# Substitutions in a minibinder against an IS200/IS605 family transposase

The starting design is an 87-residue helical minibinder that the modelling cannot place on its target with confidence, so none of its contacts can be assigned. The target is an IS200/IS605 family transposase from an Anaerolineales bacterium, or possibly one domain of it. All structures and binding effects described here are computed rather than measured.

Target sequence: MSLKGYHKLFVHLVWSTDERQPLIDAHEETVLYEALIAKAKALQCVPIAIGGMADHVHMLLAIKPSLAVSTLVQKLKGMSSRLMSSEISPGKAFRWQEGYGAFTVGPPEVAAVAHYVQNQKRHHNEGRLVDRWENW

Starting design: MSVEEIENELKEIKEELKEIGASKEVIDEIEELLKKIKKMPDKLSEEEADEFENALDILAFKLIKDGSPKNEEKKRKIIEKIFRILE

Predicted starting complex, target first:
Amino acid sequence: MSLKGYHKLFVHLVWSTDERQPLIDAHEETVLYEALIAKAKALQCVPIAIGGMADHVHMLLAIKPSLAVSTLVQKLKGMSSRLMSSEISPGKAFRWQEGYGAFTVGPPEVAAVAHYVQNQKRHHNEGRLVDRWENW
Amino acid sequence: MSVEEIENELKEIKEELKEIGASKEVIDEIEELLKKIKKMPDKLSEEEADEFENALDILAFKLIKDGSPKNEEKKRKIIEKIFRILE
């Protein structure tokens, strides 16, 4: 029996900048998201969608049962905070807010959640938000 | 993973980076990591492992930003190897 490679566990992760300050500009966002995607893959998760605003990040991932969600978030936030501070925007006092939102996503809901995550700019611009995912 | 295993993995990654045409900045960065690992004890404390993870994250990021390599699939796989070395 193979124990690898089947991930039917989906998690929607959300975390914010300290005090929700708008610390992530468009250029920084592009490189930040690329790093987050690569790190998640290295942790043997499957990133399905990523999006956000200047003050927060959403990720939808298929996760591995053996990896604690808290460990996944710790590694993603730790790596990205370090990169923002030292490499991407080394003139800002960049910090993530303590804590995170994590929500289970059933397989039938994956496409809808992925769409919401991928279209964060539009959803926030139009005020079409899912409160429990934005206020956690 | 032992220090020796980490060092051997980094040497392999350095050769792969050269093969895909990584920039001087990326090559210099992995060479600095190789110098650091040579100064570390055979077993890393939790603090030493965290410090080395920080340095590996920076290497991976510099490779992410490196526009010199043209083989994007090989570049992506190397990035994943760098991020995974601490698992």

Each trial alters the current lead, initially the starting design, and is compared with it. Substitutions always refer to the binder, and target residues are identified as such.

## Trial 1: F61Y

F61Y adds a hydroxyl to a helix 3 ring that has no assignable contacts. Following this substitution, the target is predicted to be bound less well than by the current lead. The variant also lacks a reliable placement, leaving the decline unexplained, and it is set aside.

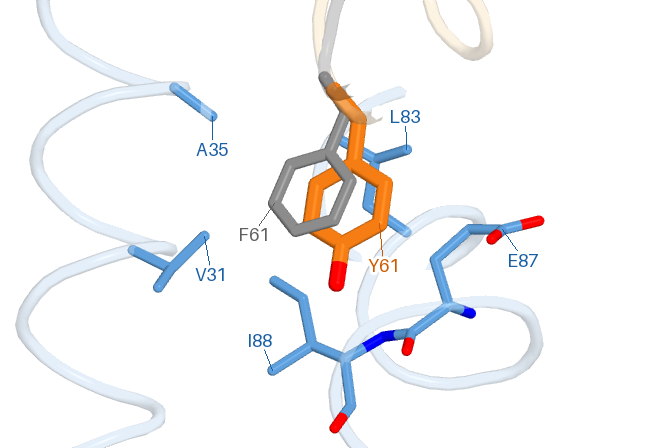
F61Y near target V31, L83, E87 and I88, with the old side chain gray, the new one orange and target residues blue. Here and below, any dashes link polar atoms that lie close in one sampled model; some don't hold up in repeat predictions, and the text doesn't count them.

## Trial 2: D57Y

D57, an acid on helix 3 with no established partner, becomes aromatic. If the binder is given D57Y, it is expected to bind the target worse. No dependable interface emerges to show why, and D57 stays.

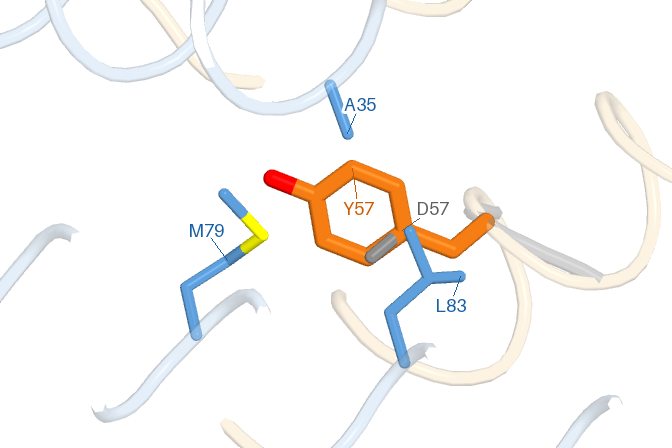
D57Y, with the old binder superposed, near target A35, M79 and L83.

## Trial 3: R84Y

R84Y exchanges a positive charge on helix 4, likewise without known contacts, for an aromatic ring. For predicted binding, the substitution is harmful. The binder's position remains uncertain, and the change is dropped.

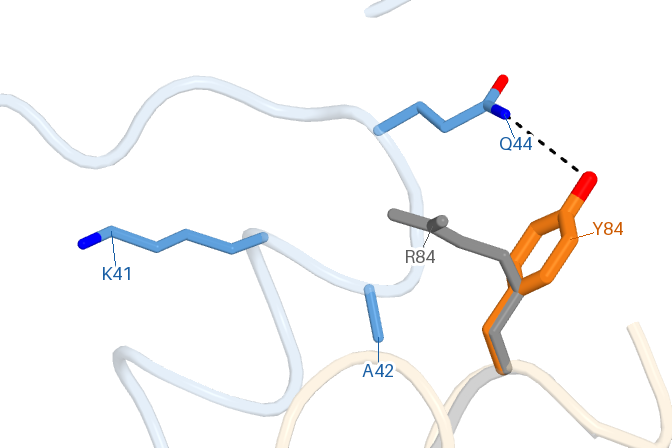
R84Y beside target K41, A42 and Q44.

## Trial 4: I64T

I64T puts a smaller, more polar residue on helix 3, where the isoleucine has no defined partner. Following I64T, modelled binding is weaker than for the current lead. Threonine generally suits helices less well, but no trustworthy complex supports a specific cause. I64 is kept.

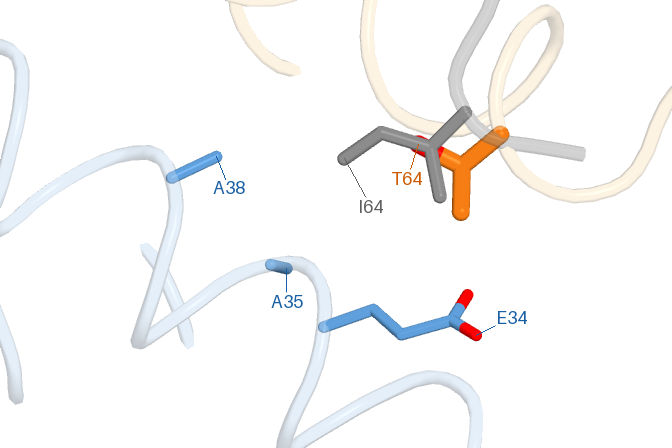
I64T beside target E34, A35 and A38.

## Trial 5: E80A

E80A trims a helix 4 glutamate, whose contacts are unknown, to a methyl group. Given this substitution, the binder is predicted to bind worse. Removing the charge does not by itself settle the binder on the target, and the lead is unchanged.

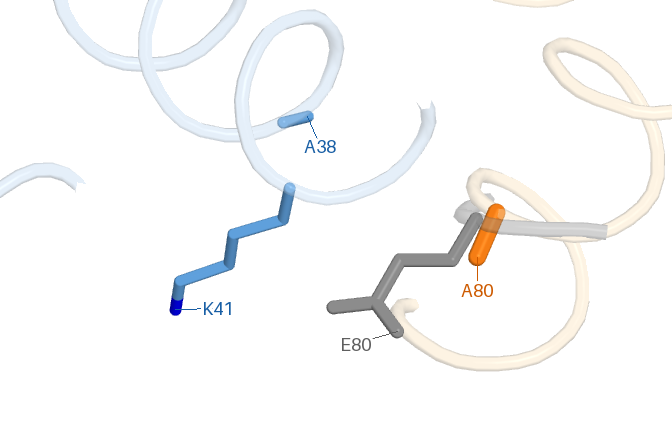
E80A beside target A38 and K41.

## Trial 6: N54Y/E80R/R84W

This trial adds aromatic rings to helices 3 and 4 and reverses the charge at position 80, all at sites without assigned contacts. The combination is computed to harm binding. Placement is still unresolved, no single substitution can be blamed, and none is retained.

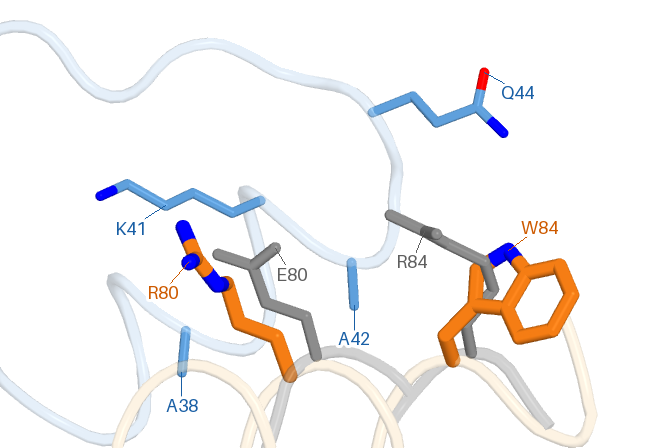
E80R and R84W near target A38, K41, A42 and Q44.

## Trial 7: F61I/I64G/E87L

Two hydrophobic side chains on helix 3 shrink, and the C-terminal glutamate becomes leucine. None has an established partner. Following these substitutions, the target is expected to be bound less well than by the current lead. There is again no reliable interface to interpret, and the starting design remains the lead.

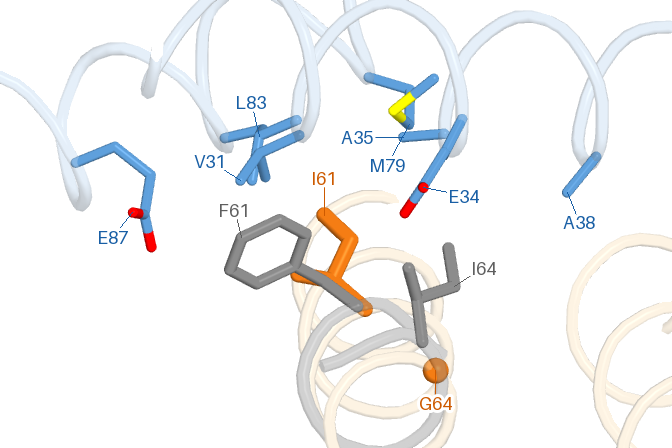
F61I and I64G near target V31, E34, A35, A38, M79, L83 and E87.

## Trial 8: E53Y/F61Y/E80I

Tyrosines enter helix 3 at positions 53 and 61, and isoleucine replaces E80 on helix 4, all at sites with no defined contacts. If the binder is given this set, it is predicted to bind the target far better, and the variant becomes the current lead.

The binder now settles against a helical surface of the target. Y61 rests on target V31, L83, E87 and I88, while I80 lies against target A38, K41 and A42. Y53 only grazes target K39, K75 and R82.

Alanines expose little but methyl groups and backbone, so isoleucine plausibly covers them better than a charged glutamate. Tyrosine offers a ring to the hydrophobic residues and a polar tip compatible with the neighbouring acid. However, F61Y and E80A were each unfavorable alone, and the gain can be credited only to the combination.

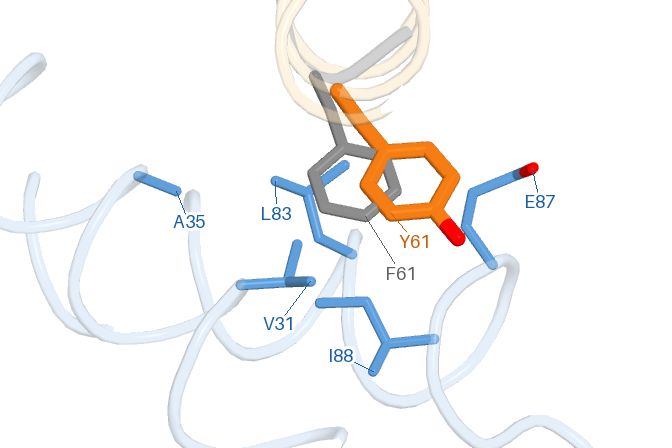
F61Y among target V31, A35, L83, E87 and I88.

## Trial 9: E87I

The binder's E87, in the terminal loop, forms salt bridges with target K39 and K75 and lies against target L43 and K75. For predicted binding, E87I is very harmful, and it is rejected. The complex loses its defined arrangement. Isoleucine could offer hydrophobic contact but has no side-chain charge to pair with the lysines, which suggests that this acid helps anchor the binder.

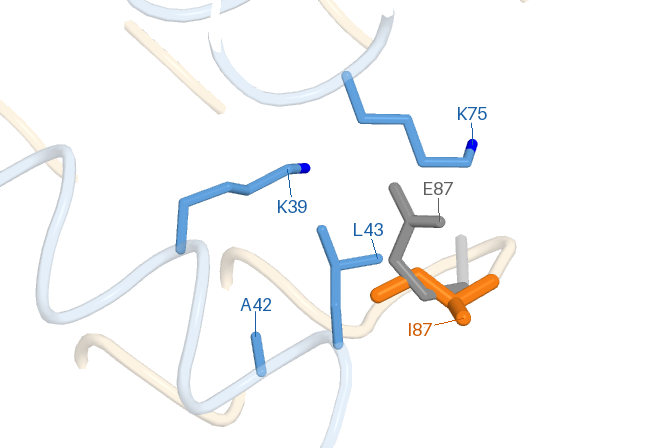
E87I near target K39, A42, L43 and K75.

## Trial 10: D57G/I58L/I80V

D57 forms a salt bridge with target R82 and touches target M79 and L83. Its neighbour I58 meets target E87, and I80 covers target A38, K41 and A42. Following D57G/I58L/I80V, predicted binding is far weaker than for the current lead, which is retained.

The variant cannot be placed reliably. D57G is a plausible cause, since glycine removes the salt bridge and can loosen a helix, but its effect is not isolated.

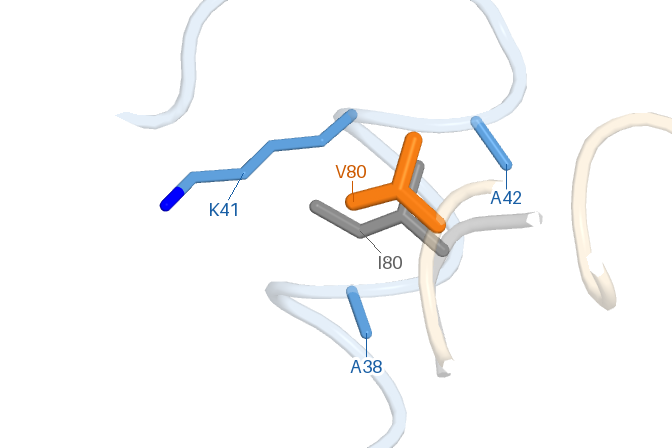
I80V, superposed on the earlier design, near target A38, K41 and A42.

## Trial 11: I64Q/F83W/E87R

I64 rests on target E34 and A35, and the binder's E87 pairs with target K39 and K75. On helix 4, F83 lies against target A35, A38, K39 and M79, with a backbone hydrogen bond to target K39. Given I64Q/F83W/E87R, the binder is expected to bind far worse, and the set is discarded.

No well-defined complex remains. Arginine would bring a positive charge toward the lysines, consistent with the sensitivity seen in trial 9. The bulkier tryptophan and polar glutamine may also contribute.

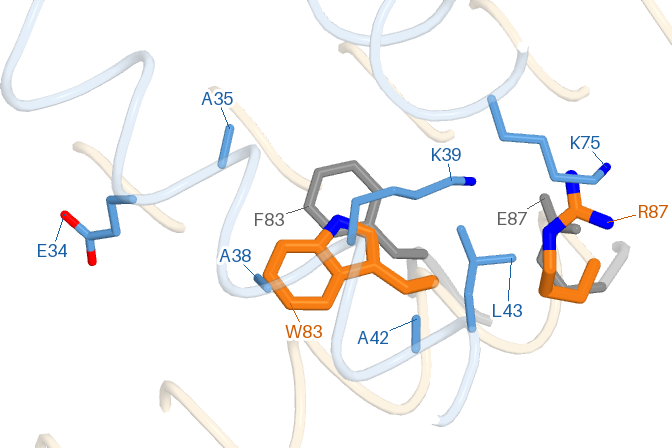
F83W and E87R, superposed on the earlier design, near target A35, A38, K39, L43 and K75.

## Trial 12: I79L/I80V/F83V

All three sites are on helix 4. I79 just brushes target A38, I80 covers target A38, K41 and A42, and F83 reaches from target A35, A38 and K39 to M79. For modelled binding, the substitutions are strongly detrimental, and none is kept.

The binder's placement becomes uncertain. Although every replacement is hydrophobic, valine at 83 is probably too short to fill the space of a ring. The three effects cannot be separated.

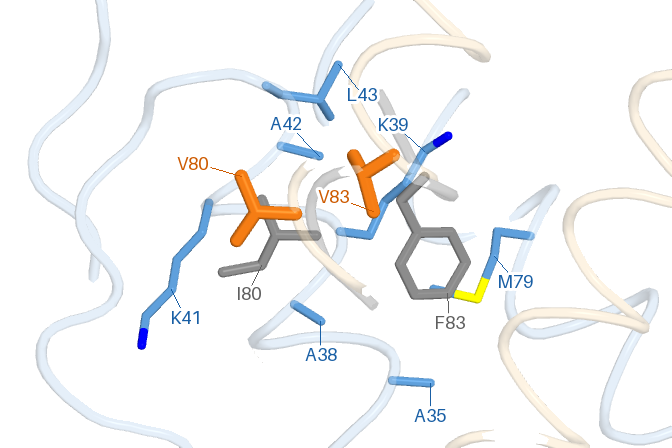
F83V and I80V, superposed on the earlier design, near target A35, A38, K39, A42 and M79.

## Trial 13: R76K

R76, on helix 4, makes no persistent contact with the target. Following R76K, the target is predicted to be bound better, and the variant becomes the current lead. K76 keeps the positive charge and also lacks a lasting target partner, so the contacts do not explain the gain.

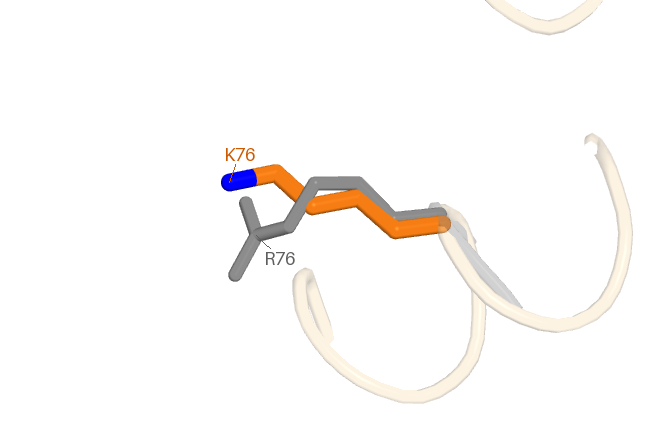
R76K, with no target residue close enough to be drawn.

## Trial 14: N54T/F83M/R84Y

N54 touches target R82, R84 touches target A42, and F83 occupies the patch formed by target A35, A38, K39 and M79. If the binder is given N54T/F83M/R84Y, it is computed to bind far worse, so the lead stands.

The modelled interface is no longer dependable. Flexible methionine may be a poor replacement for a flat ring, although R84Y was also unfavorable alone in the starting design, and N54T could contribute.

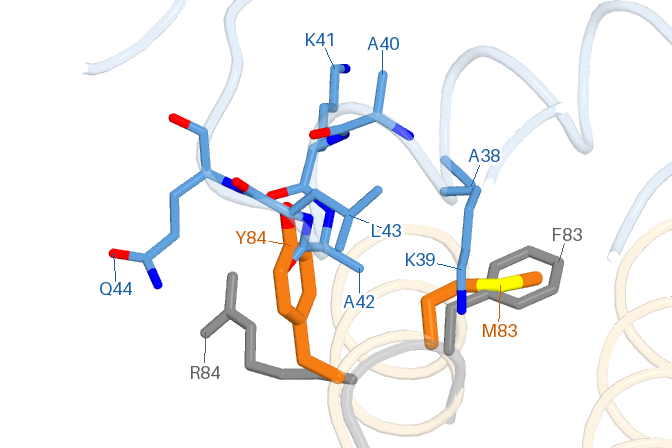
F83M and R84Y, superposed on the earlier design, near target A38, K39, K41, A42 and Q44.

## Trial 15: Y53L

In the current lead, Y53 makes only glancing contact with target K75 and R82. For predicted binding, Y53L is beneficial, and it is carried forward. L53 sits against target R82. Leucine favors helices and may fit the aliphatic part of that arginine better than the larger tyrosine does.

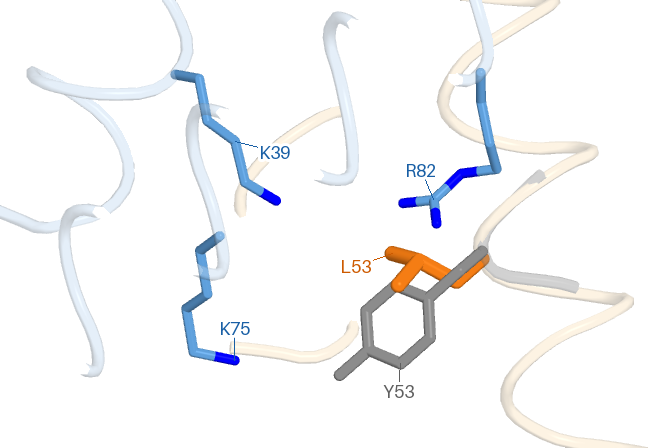
Y53L near target K39, K75 and R82.

## Trial 16: L33V/N54K/R84G

L33, on helix 2, has no sustained target contact, whereas N54 meets target R82 and R84 meets target A42. Following L33V/N54K/R84G, the target is expected to be bound better than by the current lead, and all three substitutions are adopted.

V33 still has no regular partner, K54 maintains contact with target R82, and G84 only skims target A42. Removing an arginine near the target's lysines might ease repulsion, but K54 adds a positive charge beside an arginine. The contacts offer no clear explanation, and no substitution can be credited individually.

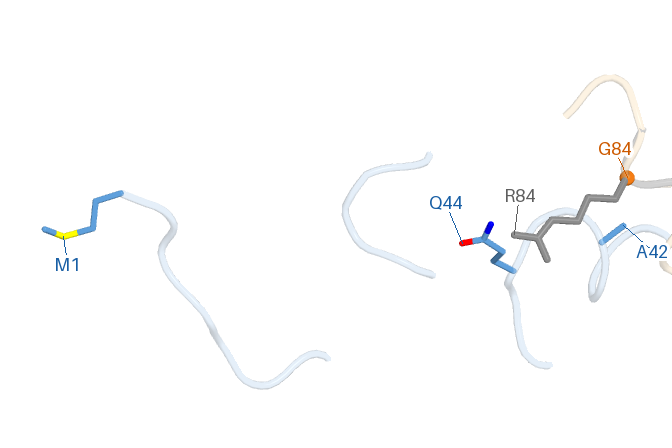
R84G near target M1, A42 and Q44.

## Trial 17: L53Q/D57Y/I80E

L53 and D57 both engage target R82, with D57 also touching target M79 and L83. I80 covers target A38, K41 and A42. Given L53Q/D57Y/I80E, the binder is predicted to bind far worse, and the variant is set aside.

Its position on the target is unresolved. The set removes a salt-bridging acid, makes position 53 polar and returns a charge to the site facing the alanines. Any of these could account for the loss.

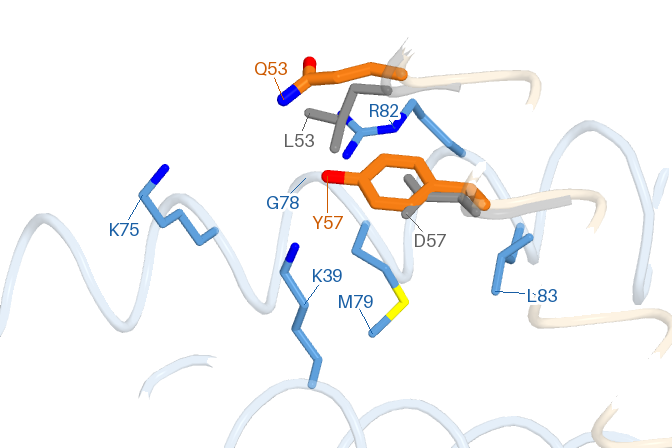
D57Y and L53Q, superposed on the earlier design, near target K75, M79, R82 and L83.

## Trial 18: I58N/I80V/F83Y

I58 touches target E87, I80 covers target A38, K41 and A42, and F83 rests on target A35, A38, K39 and M79. For predicted binding, I58N/I80V/F83Y makes little difference, and the current lead is kept.

V80 and Y83 preserve their predecessors' contacts, including the backbone hydrogen bond to target K39. N58 has no stable partner, and the contacts of L53 with target R82 and of D57 with target L83 disappear. Valine at 80 thus seems tolerable here, suggesting that its companion substitutions drove the losses in trials 10 and 12.

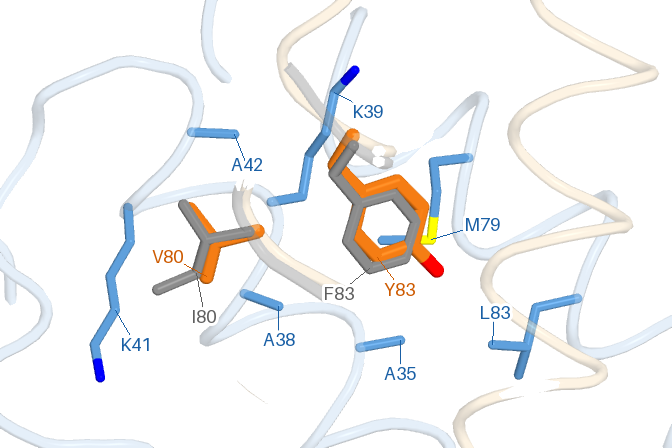
F83Y and I80V near target A35, A38, K39, K41, A42 and M79.

## Trial 19: Y61S

Y61 spans target V31, L83, E87 and I88. Following Y61S, modelled binding is far weaker than for the current lead, and Y61 stays. The binder no longer has a reliable placement. Serine keeps a hydroxyl but lacks the ring, so the tyrosine's reach and hydrophobic surface are probably what this patch needs.

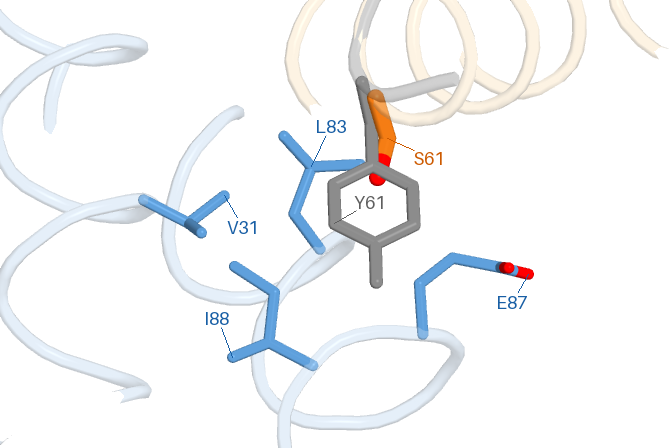
Y61S, superposed on the earlier design, near target V31, L83, E87 and I88.

## The resulting design and the target's preferences

The best design overall comes from trial 16 and carries L33V/E53L/N54K/F61Y/R76K/E80I/R84G. It is predicted to bind far better than the starting design, through a confidently modelled interface.

Final design: MSVEEIENELKEIKEELKEIGASKEVIDEIEEVLKKIKKMPDKLSEEEADEFLKALDILAYKLIKDGSPKNEEKKKKIIIKIFGILE

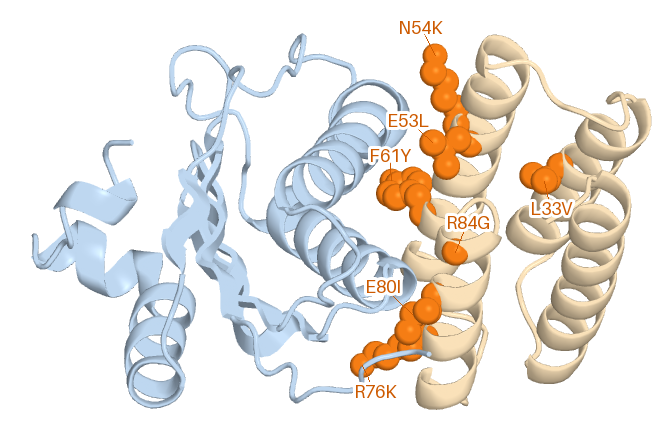
The whole final complex, with the target pale blue, the binder pale orange and side chains that differ from the start as orange spheres.

The predictions favor a binder that covers the target's hydrophobic helical surface with helices 3 and 4 and offers acids to the nearby basic residues. The clearest preferences, each supported by a single substitution, are tyrosine at 61 against target V31, L83, E87 and I88, and glutamate at 87 facing target K39 and K75. Leucine is also preferred to tyrosine at 53, beside target R82.

Evidence from combined substitutions favors isoleucine or valine at 80 over target A38 and A42, phenylalanine or tyrosine at 83 against target A35, A38, K39 and M79, and aspartate at 57 paired with target R82. I64 adds contact with target E34 and A35, while positions 54 and 58 appear more permissive.

The predictions argue against shrinking position 61 to serine or removing the acid at 87. With less certainty, they also disfavor losing D57, placing a charge at 80, or replacing the ring at 83 with valine, methionine or the larger tryptophan.